Side-chain swaps in a minibinder against a bacterial glutathione peroxidase

The target was a bacterial glutathione peroxidase, with this sequence: MPLPASLTTLDGAPLDPGTLANKVVLFVNVASQCGLTPQYSGLVELDKQFDDLVVVGVPCNQFGSQEPGTPDEIKDFAQSKYDVEFTLLEKQDVNGPNRSPLYQFLVGNGEDIAWNFGKFVVGRDGEVVERFEPQTPPDDPKLKATIEKALA

The starting design was a 66-residue minibinder: GLSLKQKRELFAMHARVFNISEEKGLHEEAEELYEIMLEALEGEDQQYYYKLFKKAYKEFEKKAAQ

Predicted complex (target, then binder):
Amino acid sequence: MPLPASLTTLDGAPLDPGTLANKVVLFVNVASQCGLTPQYSGLVELDKQFDDLVVVGVPCNQFGSQEPGTPDEIKDFAQSKYDVEFTLLEKQDVNGPNRSPLYQFLVGNGEDIAWNFGKFVVGRDGEVVERFEPQTPPDDPKLKATIEKALA
Amino acid sequence: GLSLKQKRELFAMHARVFNISEEKGLHEEAEELYEIMLEALEGEDQQYYYKLFKKAYKEFEKKAAQ
Repeated sequence: MPLPASLTTLDGAPLDPGTLANKVVLFVNVASQCGLTPQYSGLVELDKQFDDLVVVGVPCNQFGSQEPGTPDEIKDFAQSKYDVEFTLLEKQDVNGPNRSPLYQFLVGNGEDIAWNFGKFVVGRDGEVVERFEPQTPPDDPKLKATIEKALA
Repeated sequence: GLSLKQKRELFAMHARVFNISEEKGLHEEAEELYEIMLEALEGEDQQYYYKLFKKAYKEFEKKAAQ
């Protein structure tokens, strides 16, 4: 089965299912207080580069407690500092017994998420295509090649 | 390559490097540690660079305490 049907945005509203329909989706667990947080800039550029790519940020406080903020604080930070306009989901667990349905799907039986800014490319059919480690920057040639192949 | 535990240790130690760098400077030293971390995560001799990072991290902490 593809992506969970019920995703909630950072603002607490349901994400319109049409937002992701027939798109390649890049899911990234994110945090505001991480040495990797400057990757937000590259994610903004990546989201603009491909019409049928949708970047989705997933705030998570599980790594170093680096996303402690309220939904408003997280949104204000991402928008004011990095001009993020792509979707942010509600803050959620990506590892452990309270792992969200989304991350149960993304990770499956694979290795737990190592740190902030882990990445999953999901194809138009809603299946995970490839996973990238936190240190992989958004402009990485292999990541872009994976996205391009999934878009074709 | 590195185990999940080793990767998490690198990221956690680098998170501390980042915080110290934001407070005290030492930006060149922090950048050097980041480059070593990348070699440990993606390089040809990952275990060597994992051990090198840990050694360099201890030296960074010592320098930051001065």

Let's look first at the site, which was built mostly from target loops. The binder's first helix lay across them, with Leu4 and Arg8 against target Ala114, and Lys7 in salt bridges with target Glu111 and Glu133. Further along, binder Phe11 and Ala12 met target Trp115, and binder Phe18 reached target Cys34 and Gly35. From the binder's second helix, Leu38, Leu41 and Glu42 gathered around target Gln135.

Each round made one or more swaps in the best design so far, which we'll call the baseline. All the structures and outcomes were computed predictions, so experiments might tell a different story.

Round 1. The swap F11M, in the first helix, made the modelled interaction much weaker. Phe11 had rested against target Ala114, Trp115, Pro134 and Gln135, and with methionine there the binder could no longer be placed reliably. Methionine is hydrophobic too, but it is flexible and has no flat face, so the ring's shape probably mattered in this patch. We kept the starting design.

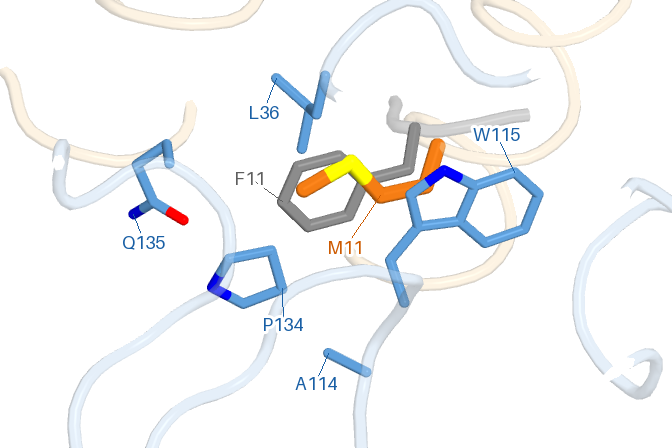
F11M beside target Trp115, Pro134 and Gln135, with the old side chain in gray, the new one in orange and target residues in blue. Here and below, any dashes link polar atoms that lie close in one sampled model; some don't hold up in repeat predictions, and the text doesn't count them.

Round 2. With E42S, in the second helix, the strength of the modelled interaction stayed about the same. Glu42 had both leaned on target Gln135 and hydrogen-bonded to it, while serine kept just the hydrogen bond. That suggested that neither the length nor the charge of glutamate counted for much here. The swap was not carried forward.

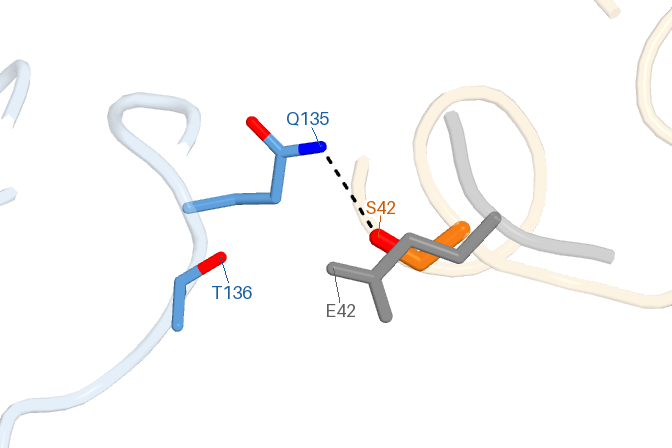
E42S with target Gln135 and Thr136.

Round 3. Next door, L41E left the modelled interaction far weaker. Leu41 had lain against target Gln135, whereas the glutamate variant had no dependable binding position. A plausible reading was that a charge, which is costly to pull out of water, made a poor substitute for a nonpolar surface at this spot. Leucine stayed.

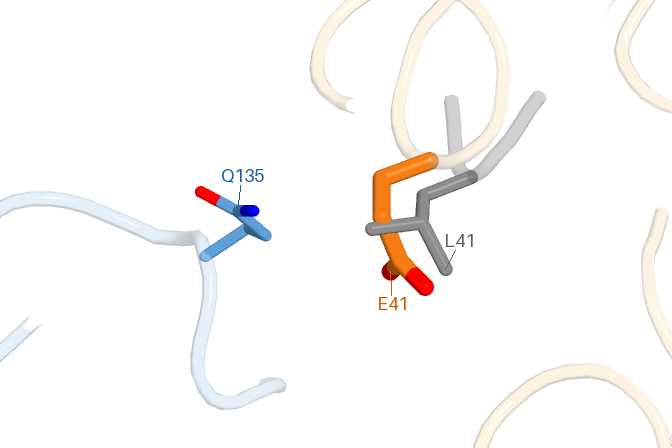
L41E next to target Gln135.

Round 4. K7F+L41Q changed both helices, and the modelled interaction weakened sharply. Phenylalanine could not replace the salt bridges from Lys7 to target Glu111 and Glu133, and glutamine put a polar group where Leu41 had met target Gln135. Either might have done the damage, and the predicted complex was too uncertain to show new contacts. Both swaps were dropped.

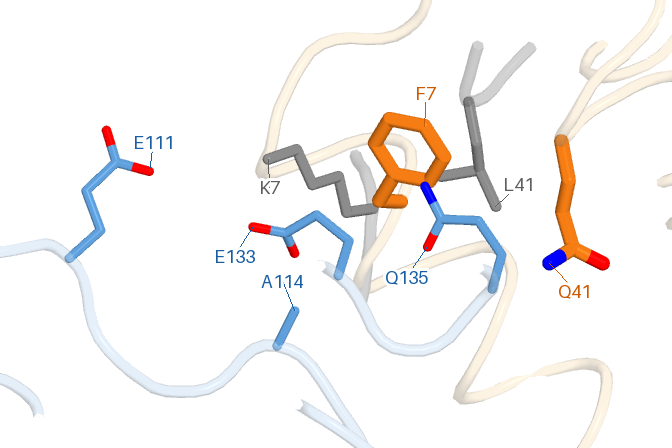
K7F+L41Q with target Glu111, Glu133 and Gln135.

Round 5. F11L+A12V gave a much weaker modelled interaction. Both original residues had touched target Trp115, and without them no trustworthy arrangement emerged. Leucine removed the aromatic ring, while valine added a branch close to the backbone, which helices tend to dislike. We couldn't separate those effects, and the baseline stood.

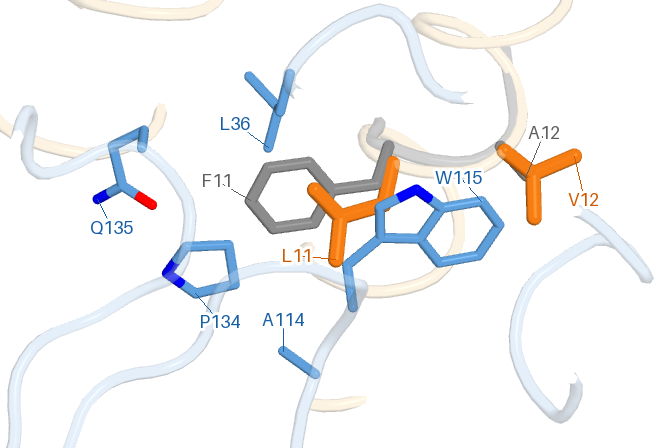
F11L+A12V laid onto the earlier design's pose, near target Ala114, Trp115 and Pro134.

Round 6. After L4A, near the start of the first helix, the modelled interaction became far weaker. Leu4 had covered target Glu111 and Ala114, and the trimmed variant found no convincing place on the target. Alanine's methyl group was presumably too short to hold down that end of the helix. We kept leucine.

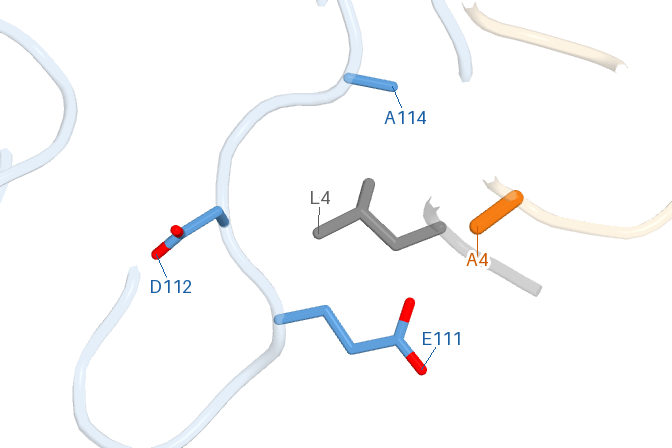
L4A facing target Glu111, Asp112 and Ala114.

Round 7. One turn along, R8Q made the modelled interaction much stronger. Arg8 had simply rested on target Ala114. Glutamine kept that contact and added a hydrogen bond to the backbone of target Ile113, while binder Leu4 picked up a contact with target Asp112. Loops often leave backbone groups exposed, and a shorter, neutral amide that can both donate and accept hydrogen bonds may have suited them better. This design became the baseline.

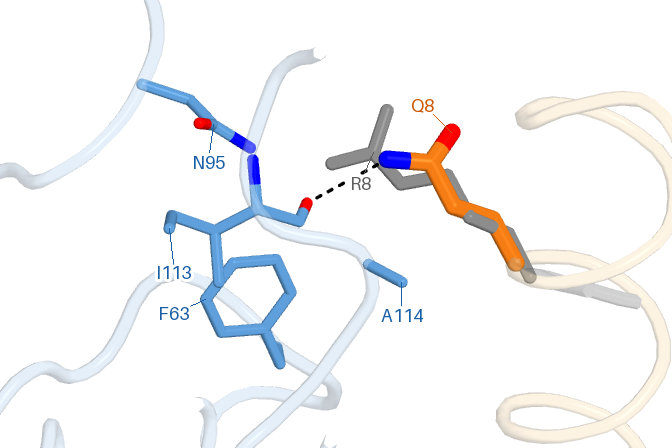
R8Q among target Phe63, Asn95, Ile113 and Ala114.

Round 8. Under Q8R+F18K, the modelled interaction lost a great deal of strength. The restored arginine held the same contacts as glutamine, including the bond to the target's Ile113 backbone, so that bond alone could hardly explain glutamine's earlier advantage. Lys18 still touched target Gly35 but lost the contact Phe18 had made with target Cys34. Because the pair also undid a large gain, we couldn't tell what the lysine itself cost. Gln8 and Phe18 remained.

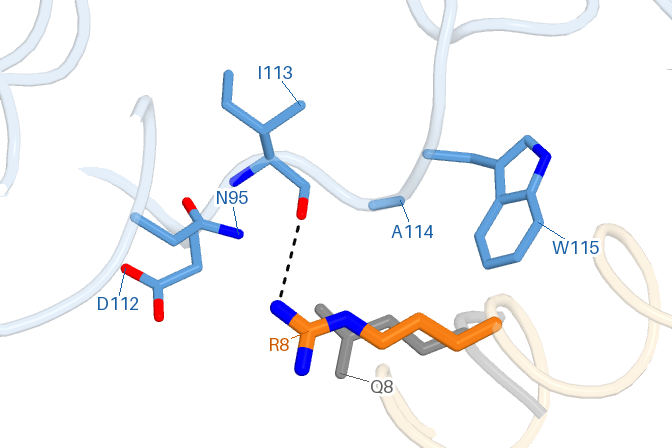
Q8R with target Ile113, Ala114 and Trp115.

Round 9. The pair L4S+L38F weakened the modelled interaction greatly. Leu4 had been lying on target Glu111, Asp112 and Ala114, and Leu38 on target Gln135, but the variant's placement was too doubtful to read. A small residue at position 4 had already fared badly, so serine was a reasonable suspect, although crowding by the new ring was also possible. Neither swap was retained.

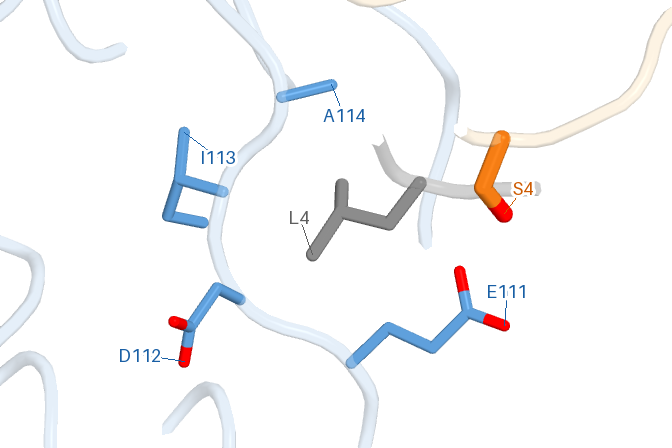
L4S beside target residues Glu111 through Ala114.

Round 10. Y34M, in the second helix, produced a far weaker modelled interaction. Tyr34 had only grazed target Leu36, and methionine made no consistent contact with the target. So small a change in contacts did not explain so large a loss, though the tyrosine may have helped support the binder's own fold. The baseline was unchanged.

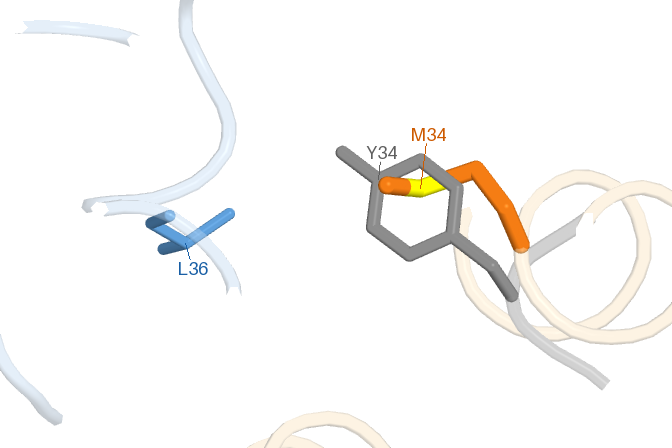
Y34M near target Leu36.

Round 11. With A15S, in the first helix, the modelled interaction got stronger. Ala15 had just brushed target Gln66 and Trp115. Serine settled against target Cys34 and hydrogen-bonded to the target's Gly35 backbone and to Gln66, so a small hydroxyl apparently reached polar partners that a methyl group could not use. Other contacts adjusted as well. Binder Gln8 moved its hydrogen bond from the backbone of target Ile113 to that of Ala114 and came against Trp115. Binder Phe11 traded target Ala114 for Leu36, and binder Leu4 let go of target Asp112. Ser15 joined Gln8 in the baseline.

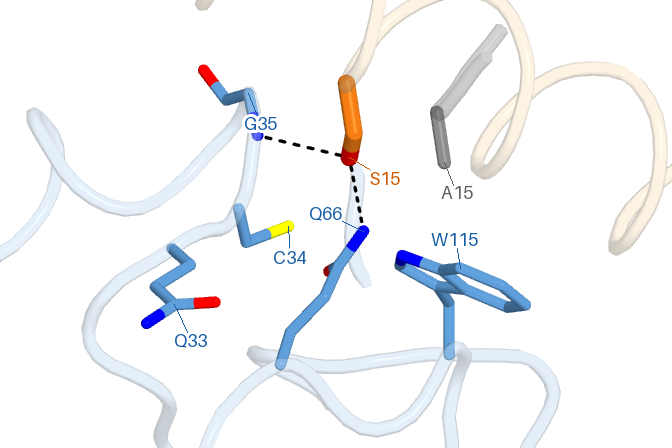
A15S with target Cys34, Gly35, Gln66 and Trp115.

Round 12. A12Y+E42N strengthened the modelled interaction. Tyr12 lay against target Trp115, as alanine had, and Asn42 kept the hydrogen bond to target Gln135 while giving up glutamate's packing. A tyrosine ring offers a tryptophan more surface, and position 42 had seemed tolerant in round 2, so it was tempting to credit the tyrosine. Neither swap was tested alone, however, and the gain belonged to the pair. Both were carried forward.

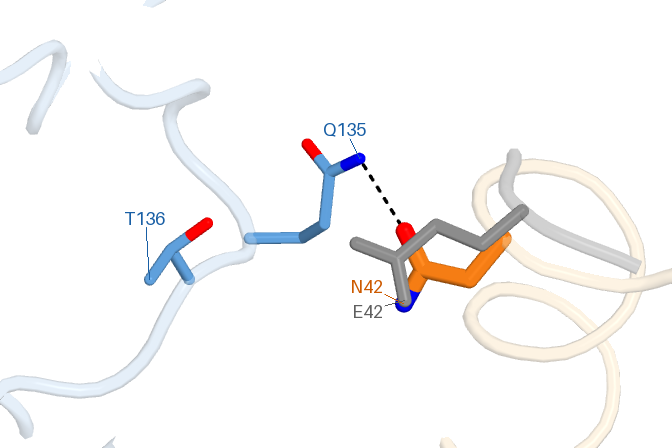
E42N alongside target Gln135 and Thr136.

Round 13. When F11L was tried by itself, the modelled interaction came out much weaker. Leucine still touched target Trp115 and Pro134, but it no longer reached Leu36 or Gln135. A hydrogen bond that the baseline made from binder Asn19 to the backbone of target Gln33 also disappeared. Together with the methionine result, this suggested that the patch needed the breadth of a ring. Phe11 stayed.

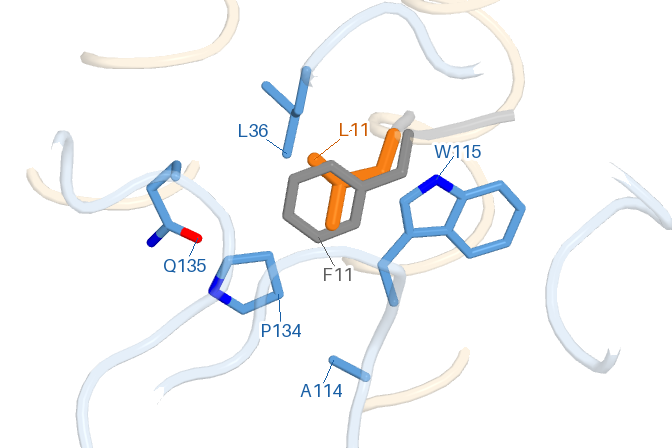
F11L among target Leu36, Trp115, Pro134 and Gln135.

Round 14. Q8F+F18L brought a steep drop in the strength of the modelled interaction. Phe8 touched target Trp115, but its side chain could not hydrogen-bond to the Ala114 backbone, and Leu18 kept target Pro38 while losing Gly35. The whole binder shifted. Its Phe11 backbone and His14 formed hydrogen bonds to the backbone of target Gly35, and its Ser15 to that of target Gln33. Meanwhile, binder Leu4 left target Ala114, and binder Phe11 left target Pro134 and Gln135. The new bonds seemingly did not repay those losses, and both swaps were set aside.

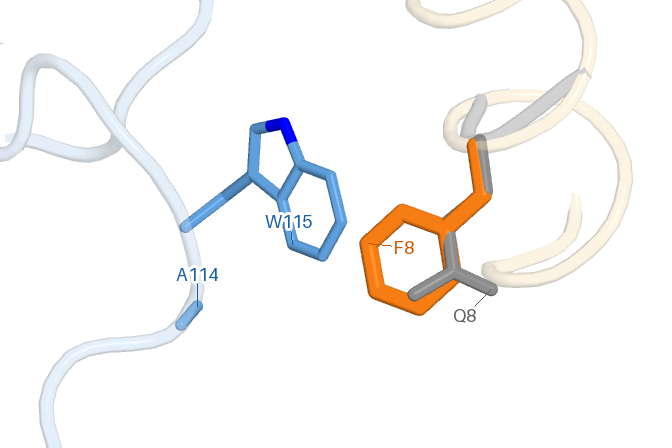
Q8F near target Ala114 and Trp115, with the old binder laid onto the new pose.

Round 15. With F11Y+S15D, the modelled interaction was far weaker. Tyr11 lost target Leu36 but gained Ala114, along with hydrogen bonds to the side chain and backbone of Gln135. Asp15 kept the bonds to target Gly35 and Gln66 and exchanged Cys34 for Trp115. Binder Leu4 gained target Glu111 and Asp112, and binder Lys7 formed a salt bridge with that same glutamate. On the other hand, binder Gln8 lost its hold on target Ala114 and Trp115, and binder His14 came off target Gly35. Those losses, or the price of burying a hydroxyl and a charge, may have outweighed the additions. We stayed with the baseline.

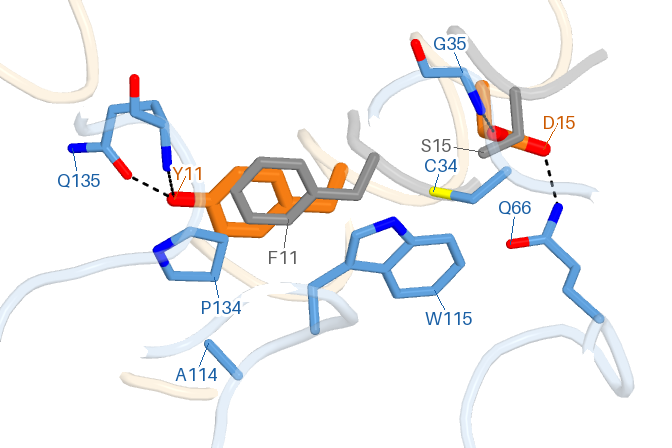
F11Y+S15D with target Gly35, Gln66, Trp115 and Gln135.

Round 16. In the second helix, L41Y made the modelled interaction much weaker. Tyrosine lay against target Gln135 as leucine had, and binder Lys7 gained a salt bridge with target Glu111. However, the hydrogen bonds from binder Asn42 to target Gln135 and from binder Asn19 to the target's Gln33 backbone were lost. The larger ring may have nudged the binder out of alignment. Leu41 was retained.

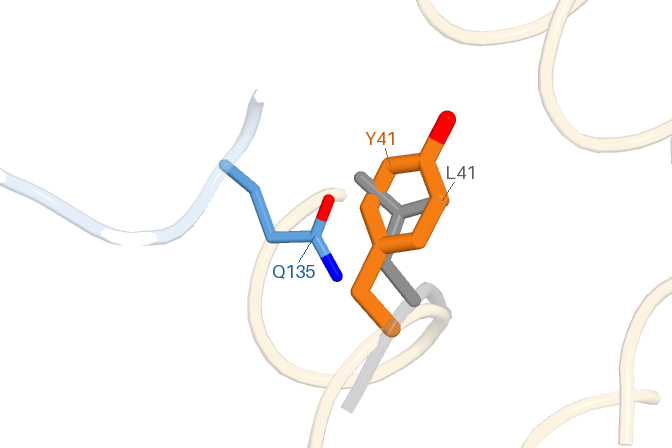
L41Y beside target Gln135.

The best design overall was the one from round 12, carrying R8Q+A12Y+A15S+E42N. Its modelled interaction was much stronger than that of the starting design, and its interface was predicted with confidence.

Here is its sequence: GLSLKQKQELFYMHSRVFNISEEKGLHEEAEELYEIMLEALNGEDQQYYYKLFKKAYKEFEKKAAQ

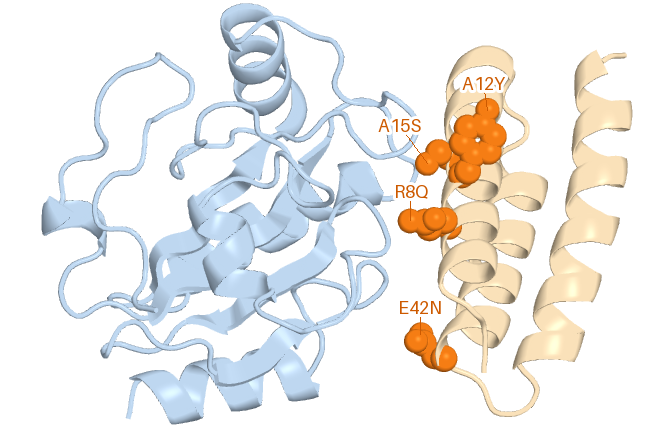
The whole final complex, with the target in pale blue, the binder in pale orange and the side chains that differ from the start as orange spheres.

So what did this target want from a binder? The predictions favored a helix that combined nonpolar packing around target Trp115 with neutral hydrogen bonds to the nearby loop backbones. On the binder, that meant phenylalanine at position 11, leucine at 4, glutamine at 8 for the backbone around target Ala114, and a small serine at 15 for target Gly35 and Gln66. Tyr12 and Asn42 were favored as a pair, with Leu38, Leu41 and Asn42 surrounding target Gln135. Binder His14, Phe18 and Asn19 extended the interface, as did a salt bridge from binder Glu22 to target Lys81, although none of these was tested alone.

The predictions argued against shrinking Leu4, replacing the ring of Phe11 with an aliphatic chain, putting a charge or a bulky ring at 41, and exchanging Tyr34 for methionine. They also disfavored variants that gained hydrogen bonds or salt bridges while giving up established contacts.